# Substitutions in a minibinder against a Desulfosporinus HPt domain-containing protein

Target, an HPt domain-containing protein from Desulfosporosinus: MNFTCRYDLKGFSNELGLPLKDMADLFSELIKEIKGELLEARNVLETRNLESLKQINHNIKGISANYRILDLYEQSCQISNALKISCDNQTLQSLFDNLFLTFESAVQEIIAFFAHEGIDISQ

Starting minibinder: VSEEVHQAFTALVNEFRAEVHEADATIDKYGASEEAKELLKESMRFLVELSFMANNPDADPEMTEAEKVESFQSVLDEAKAAINKLQALLRQ

Computed backbone of the complex, before any changes:
Amino acid sequence: MNFTCRYDLKGFSNELGLPLKDMADLFSELIKEIKGELLEARNVLETRNLESLKQINHNIKGISANYRILDLYEQSCQISNALKISCDNQTLQSLFDNLFLTFESAVQEIIAFFAHEGIDISQ
Amino acid sequence: VSEEVHQAFTALVNEFRAEVHEADATIDKYGASEEAKELLKESMRFLVELSFMANNPDADPEMTEAEKVESFQSVLDEAKAAINKLQALLRQ
């Protein structure tokens, strides 16, 4: 069997000493939380509330780091830098669009990993 | 952070992880209330966060060492509160 996932979820499970069923519950909660933050970011971009965008991005960045979703974390870091320099709204929109695409791709990888292990976490 | 702080974070996380594993094993063997199961889940979420902080103590380059220690201690205090409450419930 030649299954691959770009996130080392098995190694992460071993690091924490948590069985995959517990890891699945944790990642299911993570998926719901980040999705909610990204949907809120869309609303906030329409109203240009930069402080809310900073908080949303801070939350996604922290969750991504804690759960080792490194590509999402790296893009959140780019957004943090863009917010520090008050970059224009079109650039912020593009960065958040890319973050959302990366999130959707990460969700598919995570779902596929757990499905391969016999655990269904699809929303 | 200094090597001394890094080793202290690692030791504290190892201790907390052992407490989580012991509570998990007790629940697996004897069962538990829904409140205890929720506290175990909360403790597992703290383990995720503390493990990251111990493995990446310099993740935020703008924080001083004192701020990093305070941040870790704050999360650890919450984690210990959750696991202590869980342990108390399991003794009932």

All structures and binding outcomes described here were predicted computationally, not measured.

## V48W

With V48W in place, the target was predicted to be engaged far worse than by the starting design, the initial incumbent. V48, on binder helix 2, had rested against target N66 and Y67. The variant could not be placed reliably on the target, suggesting that the site lacked room for an indole ring.

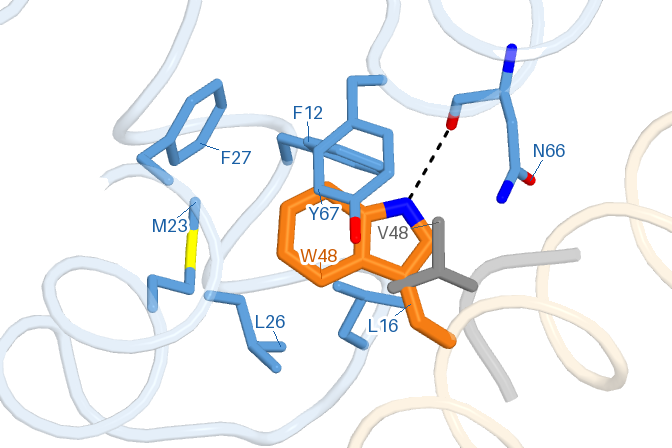
V48W near target F12, L16, M23, L26, F27, N66 and Y67, with the old side chain gray, the new one orange and target residues blue. Only one of the repeated predictions is pictured each time, with dashes for its possible hydrogen bonds; the text goes by what most predictions agree on, which may be fewer bonds.

## R17Y

R17Y weakened predicted binding. At this position on helix 1, arginine and tyrosine both lay against target L16, so the contacts did not explain the loss. The flexibility or positive charge of arginine may have mattered.

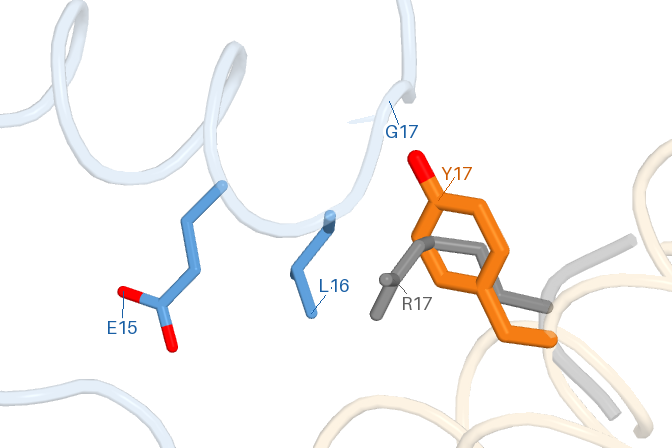
R17Y beside target E15, L16 and G17.

## N55V

After N55V, the binder showed a computed gain in affinity, and this variant became the incumbent. N55, on helix 2, had hydrogen-bonded to target E15, which valine only grazed. Meanwhile, binder R17 acquired a hydrogen bond to the E15 backbone, so the benefit may have been indirect.

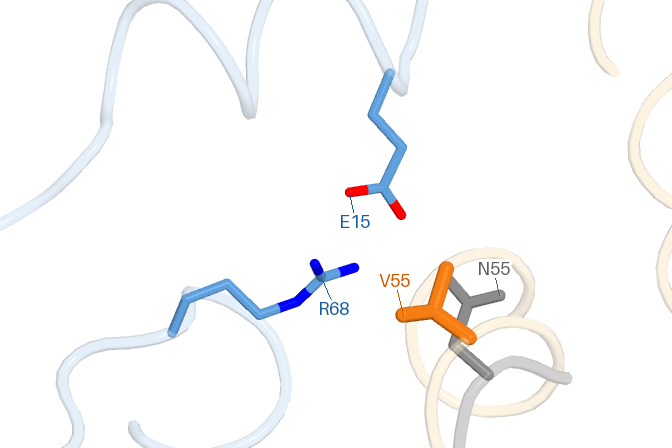
N55V with target E15 and R68.

## R17P

With R17P in place, modelled engagement was poorer than for the incumbent. Arginine had hydrogen-bonded to the backbone of target E15 and L16 and packed against L16, whereas proline scarcely reached L16. Proline cannot donate such bonds and may also have strained helix 1.

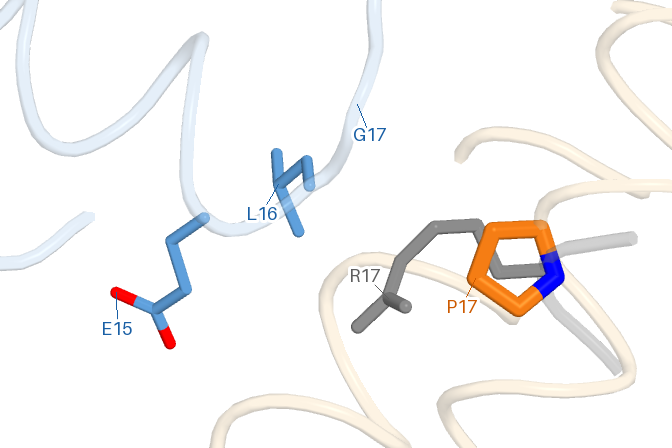
R17P beside target E15, L16 and G17.

## H21F

H21F was predicted to weaken binding. H21, on helix 1, had lain against target G17 and hydrogen-bonded to the backbone of L16 and G17. Phenylalanine only brushed G17. Although binder V48 gained contact with target L16, a nonpolar ring probably made a poor partner for this stretch of backbone.

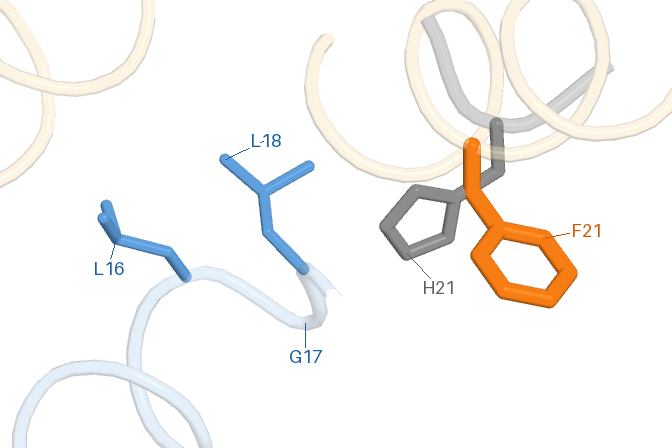
H21F near target L16, G17 and L18.

## N56F

After N56F, predicted affinity rose above that of the incumbent, and the substitution was carried forward. In a binder loop, N56 had made no persistent target contact, whereas phenylalanine settled against target R68. Aromatic rings often pack well on arginine, although this comparison could not separate that contact from the effect of removing asparagine.

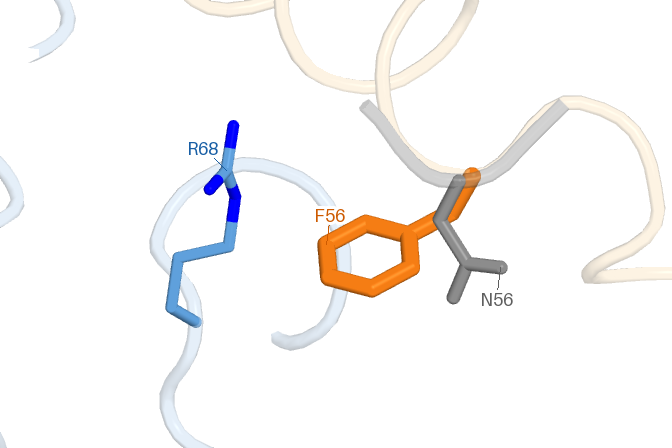
N56F with target R68.

## E49R

With E49R in place, the target was engaged about as well as by the incumbent in the prediction, and E49 was retained. Both side chains, on helix 2, merely skimmed target N66, which may explain why charge reversal was tolerated. Added packing between binder R17 and target L16 brought no evident benefit.

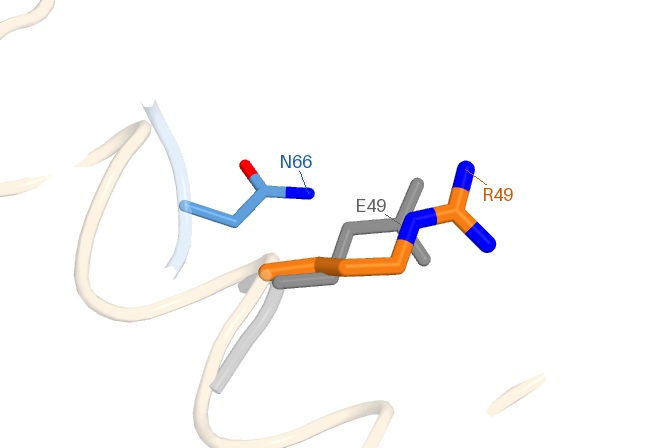
E49R beside target N66.

## H21Q/R45Q

H21Q/R45Q improved predicted binding and became the incumbent. Q21 kept the hydrogen bond to the target G17 backbone but not that to L16. On helix 2, R45Q replaced a salt bridge to target E29 with marginal contact with L26, E29 and Y67. Binder R17 and V48 both gained packing against target L16. Closer nonpolar contact may have outweighed the lost polar bonds, but neither substitution could be credited alone.

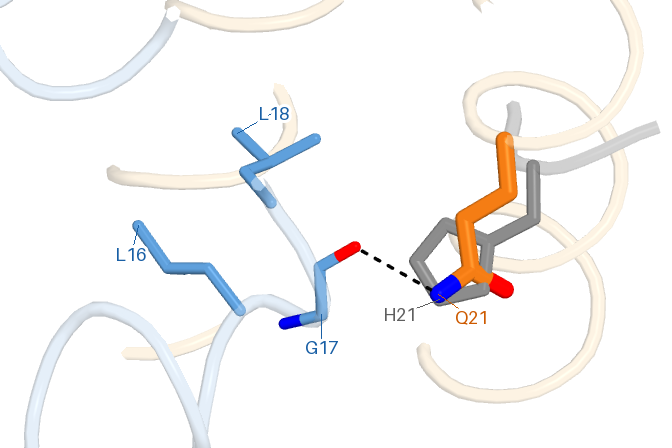
H21Q near target L16, G17 and L18.

## V48E

After V48E, the binder showed a large loss in computed affinity relative to the incumbent. Valine had nestled among target F12, L16, N66 and Y67, and the variant yielded no dependable binding geometry. Burying a carboxylate in these largely nonpolar surroundings was probably too costly.

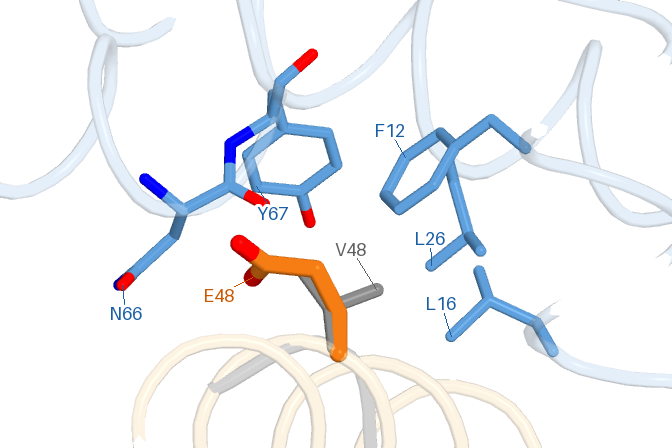
V48E laid onto the earlier design's pose, with target F12, L16, L26, N66 and Y67.

## V48R

With V48R in place, predicted engagement was far worse than for the incumbent. The packing of valine around target F12, L16, N66 and Y67 gave way to an uncertain placement of the binder. A long cationic side chain apparently suited the site no better than an acidic one.

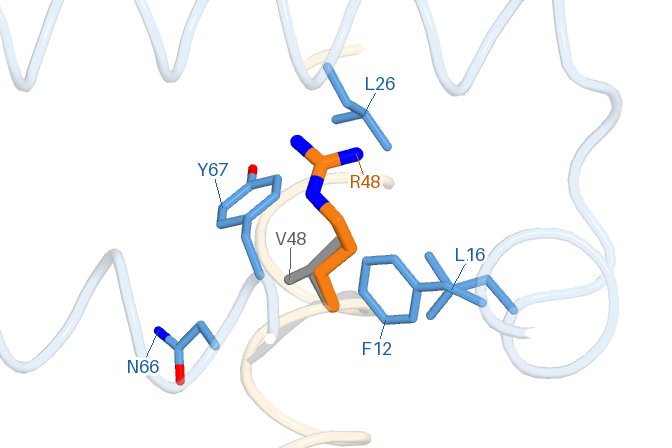
V48R laid onto the earlier design's pose, with target F12, L16, L26, N66 and Y67.

## V48Q

V48Q greatly weakened modelled binding, and no trustworthy complex emerged to compare with the packing of valine. Because glutamine is neutral, charge alone could not account for the losses here. Together with the tryptophan variant, these results implied a need for a side chain both compact and hydrophobic.

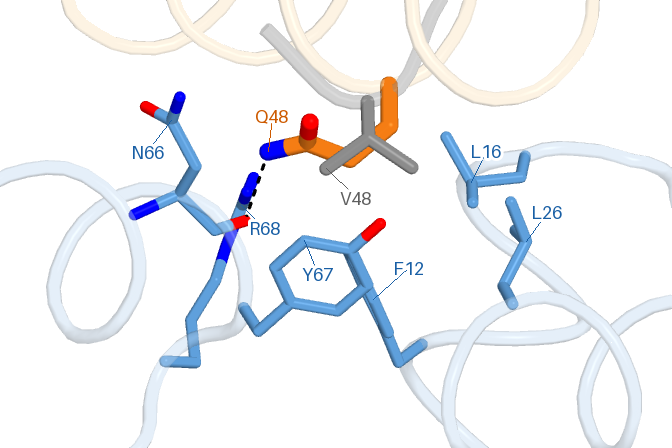
V48Q among target F12, L16, L26, N66, Y67 and R68.

## R17P in the H21Q/R45Q/N55V/N56F background

After R17P, expected affinity fell below that of the incumbent. The hydrogen bond to the target E15 backbone disappeared, contact with target L16 became faint, and binder V48 also lost its packing on L16. The disturbance thus seemed to extend from helix 1 to helix 2.

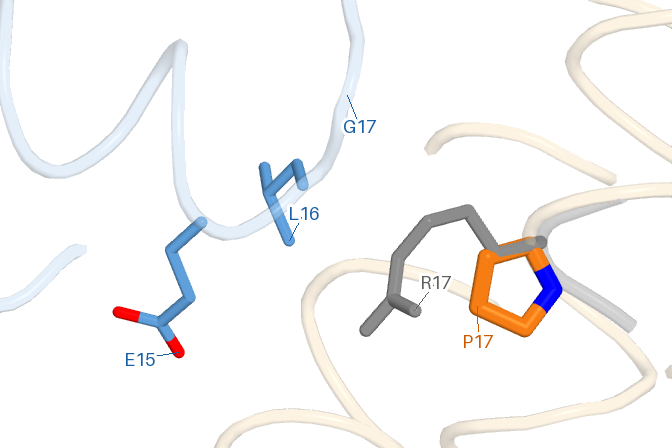
R17P with target E15, L16 and G17.

## S51Q

With S51Q in place, modelled engagement roughly matched that of the incumbent, which was kept. Glutamine, on helix 2, preserved the hydrogen bond to target E15 and added packing against E15 and L16. However, binder R17 lost its hold on those residues, and binder L47 lost contact with L16. The gains and losses may have cancelled.

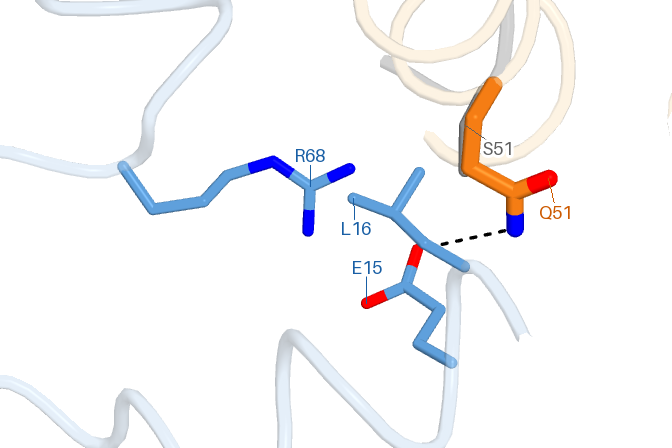
S51Q near target E15, L16 and R68.

## F52Y

F52Y had no appreciable effect on predicted binding and was not adopted. Either ring, projecting from helix 2, lay against target A65, N66 and R68, suggesting that the shared aromatic surface mattered more than the hydroxyl group.

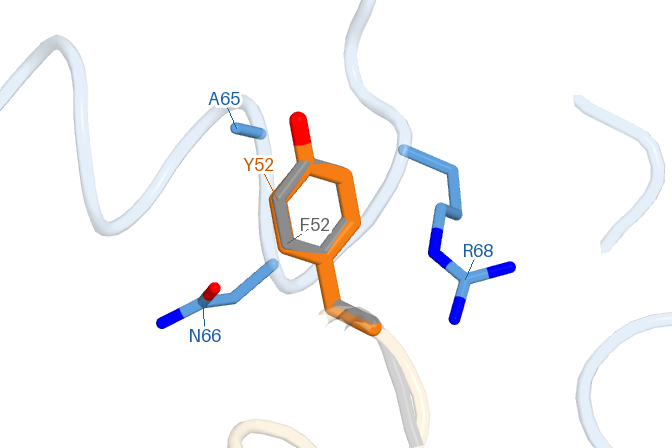
F52Y beside target A65, N66 and R68.

## F56Q

After F56Q, computed affinity remained about level with the incumbent, and F56 stayed. Glutamine gave up the packing on target R68 and found no stable replacement, so the contacts did not explain the parity. The earlier gain from N56F may have owed something to removing asparagine, or the ring may have mattered less after H21Q/R45Q.

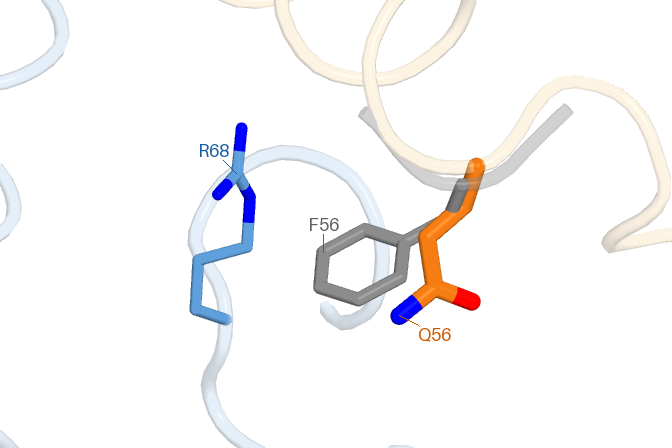
F56Q with target R68.

## A11V

With A11V in place, the target was predicted to be engaged about as well as before, and the incumbent stood. Neither alanine nor valine at this helix 1 position made lasting contact with the target, consistent with a site outside the interface.

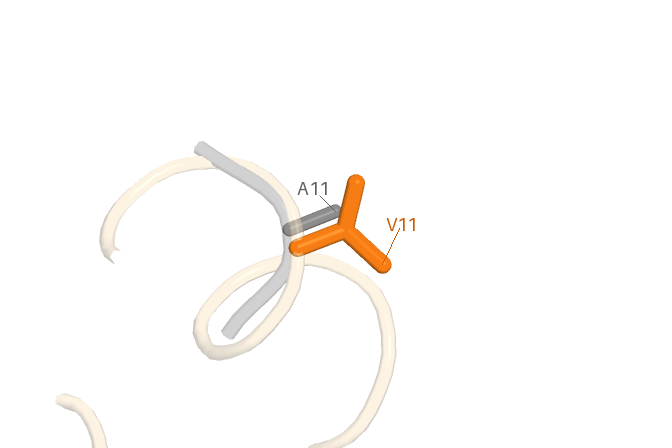
A11V, with no target residue close enough to be drawn.

## K41L

K41L improved modelled binding and was carried forward. Lysine, on helix 2, had packed against target E29 and formed a salt bridge with it, whereas leucine spread across D25, L26 and E29. Binder V48 also reached target L26, and binder D24 gained a salt bridge to target K21. Better burial of the hydrophobic L26, perhaps aided by the new ion pair, plausibly outweighed the lost one.

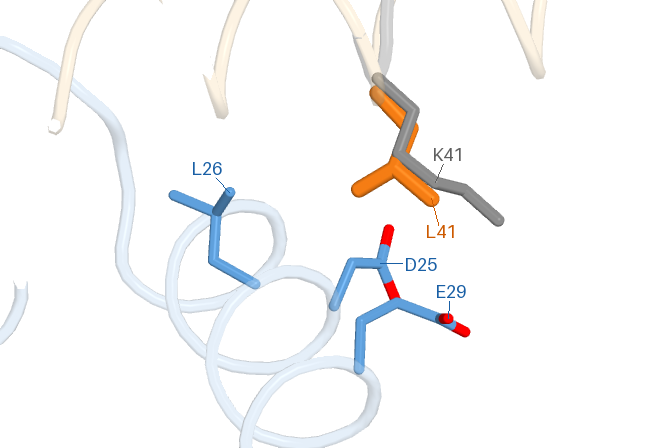
K41L near target D25, L26 and E29.

## E49F/S51Q

After E49F/S51Q, the binder showed approximate parity in predicted affinity with the incumbent, and neither substitution was kept. F49 packed against target N66, which glutamate had only grazed. Q51 retained the hydrogen bond to target E15 while leaning on E15 and L16. Binder R17 again lost its contacts there, and binder V48 parted from target F12, possibly offsetting the added packing.

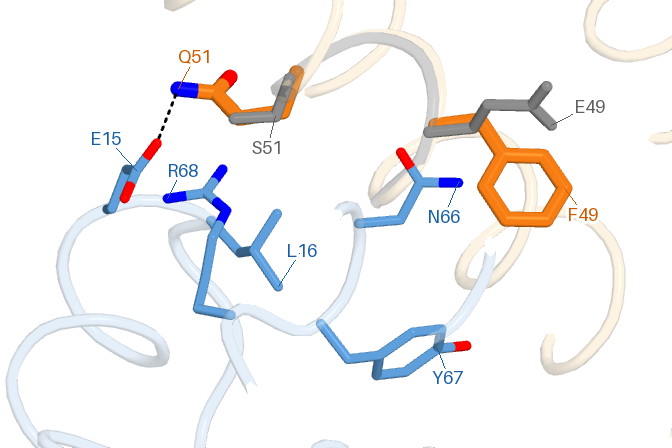
E49F/S51Q with target E15, L16, N66, Y67 and R68.

## F52Y in the K41L background

With F52Y in place, computed engagement was again comparable to that of the incumbent, and F52 was retained. Tyrosine reproduced the packing of phenylalanine on target A65, N66 and R68, its hydroxyl apparently neither helping nor hindering.

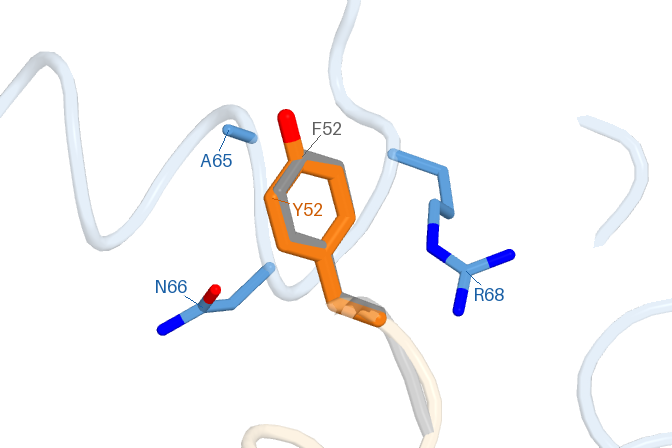
F52Y near target A65, N66 and R68.

## H21Q/K41L/R45Q/N55V/N56F and the preferences of the target

The best design overall carried H21Q/K41L/R45Q/N55V/N56F and was predicted to bind far better than the starting design.

Its sequence: VSEEVHQAFTALVNEFRAEVQEADATIDKYGASEEAKELLLESMQFLVELSFMAVFPDADPEMTEAEKVESFQSVLDEAKAAINKLQALLRQ

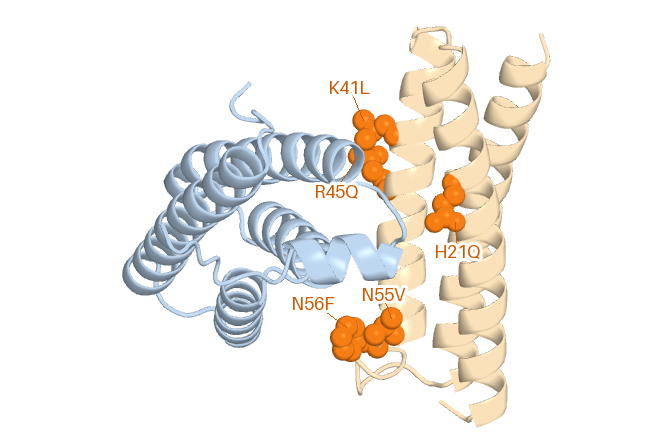
The whole final complex, with the target pale blue, the binder pale orange and side chains that differ from the start as orange spheres.

The predictions favored a largely hydrophobic face on binder helix 2, centered on a compact V48 against target F12, L16, L26, N66 and Y67. Leucine was preferred to lysine at binder position 41, beside target L26. Binder M44 and L47, which were not varied, extended this surface over target L18. At binder position 52, phenylalanine and tyrosine served about equally against target A65, N66 and R68. Valine at binder position 55 and phenylalanine at 56 were each preferred to asparagine, although glutamine also sufficed at 56.

Around that face, the favored designs offered hydrogen-bond donors: binder R17 and Q21 to the target backbone from E15 to G17, and serine or glutamine at position 51 to target E15. Q21 was favored together with Q45, and a salt bridge to target E29 appeared dispensable. The substitutions tried at binder positions 11 and 49 made little difference. The predictions argued against proline or tyrosine at binder position 17, phenylalanine at 21 and, most strongly, bulky, polar or charged side chains at 48.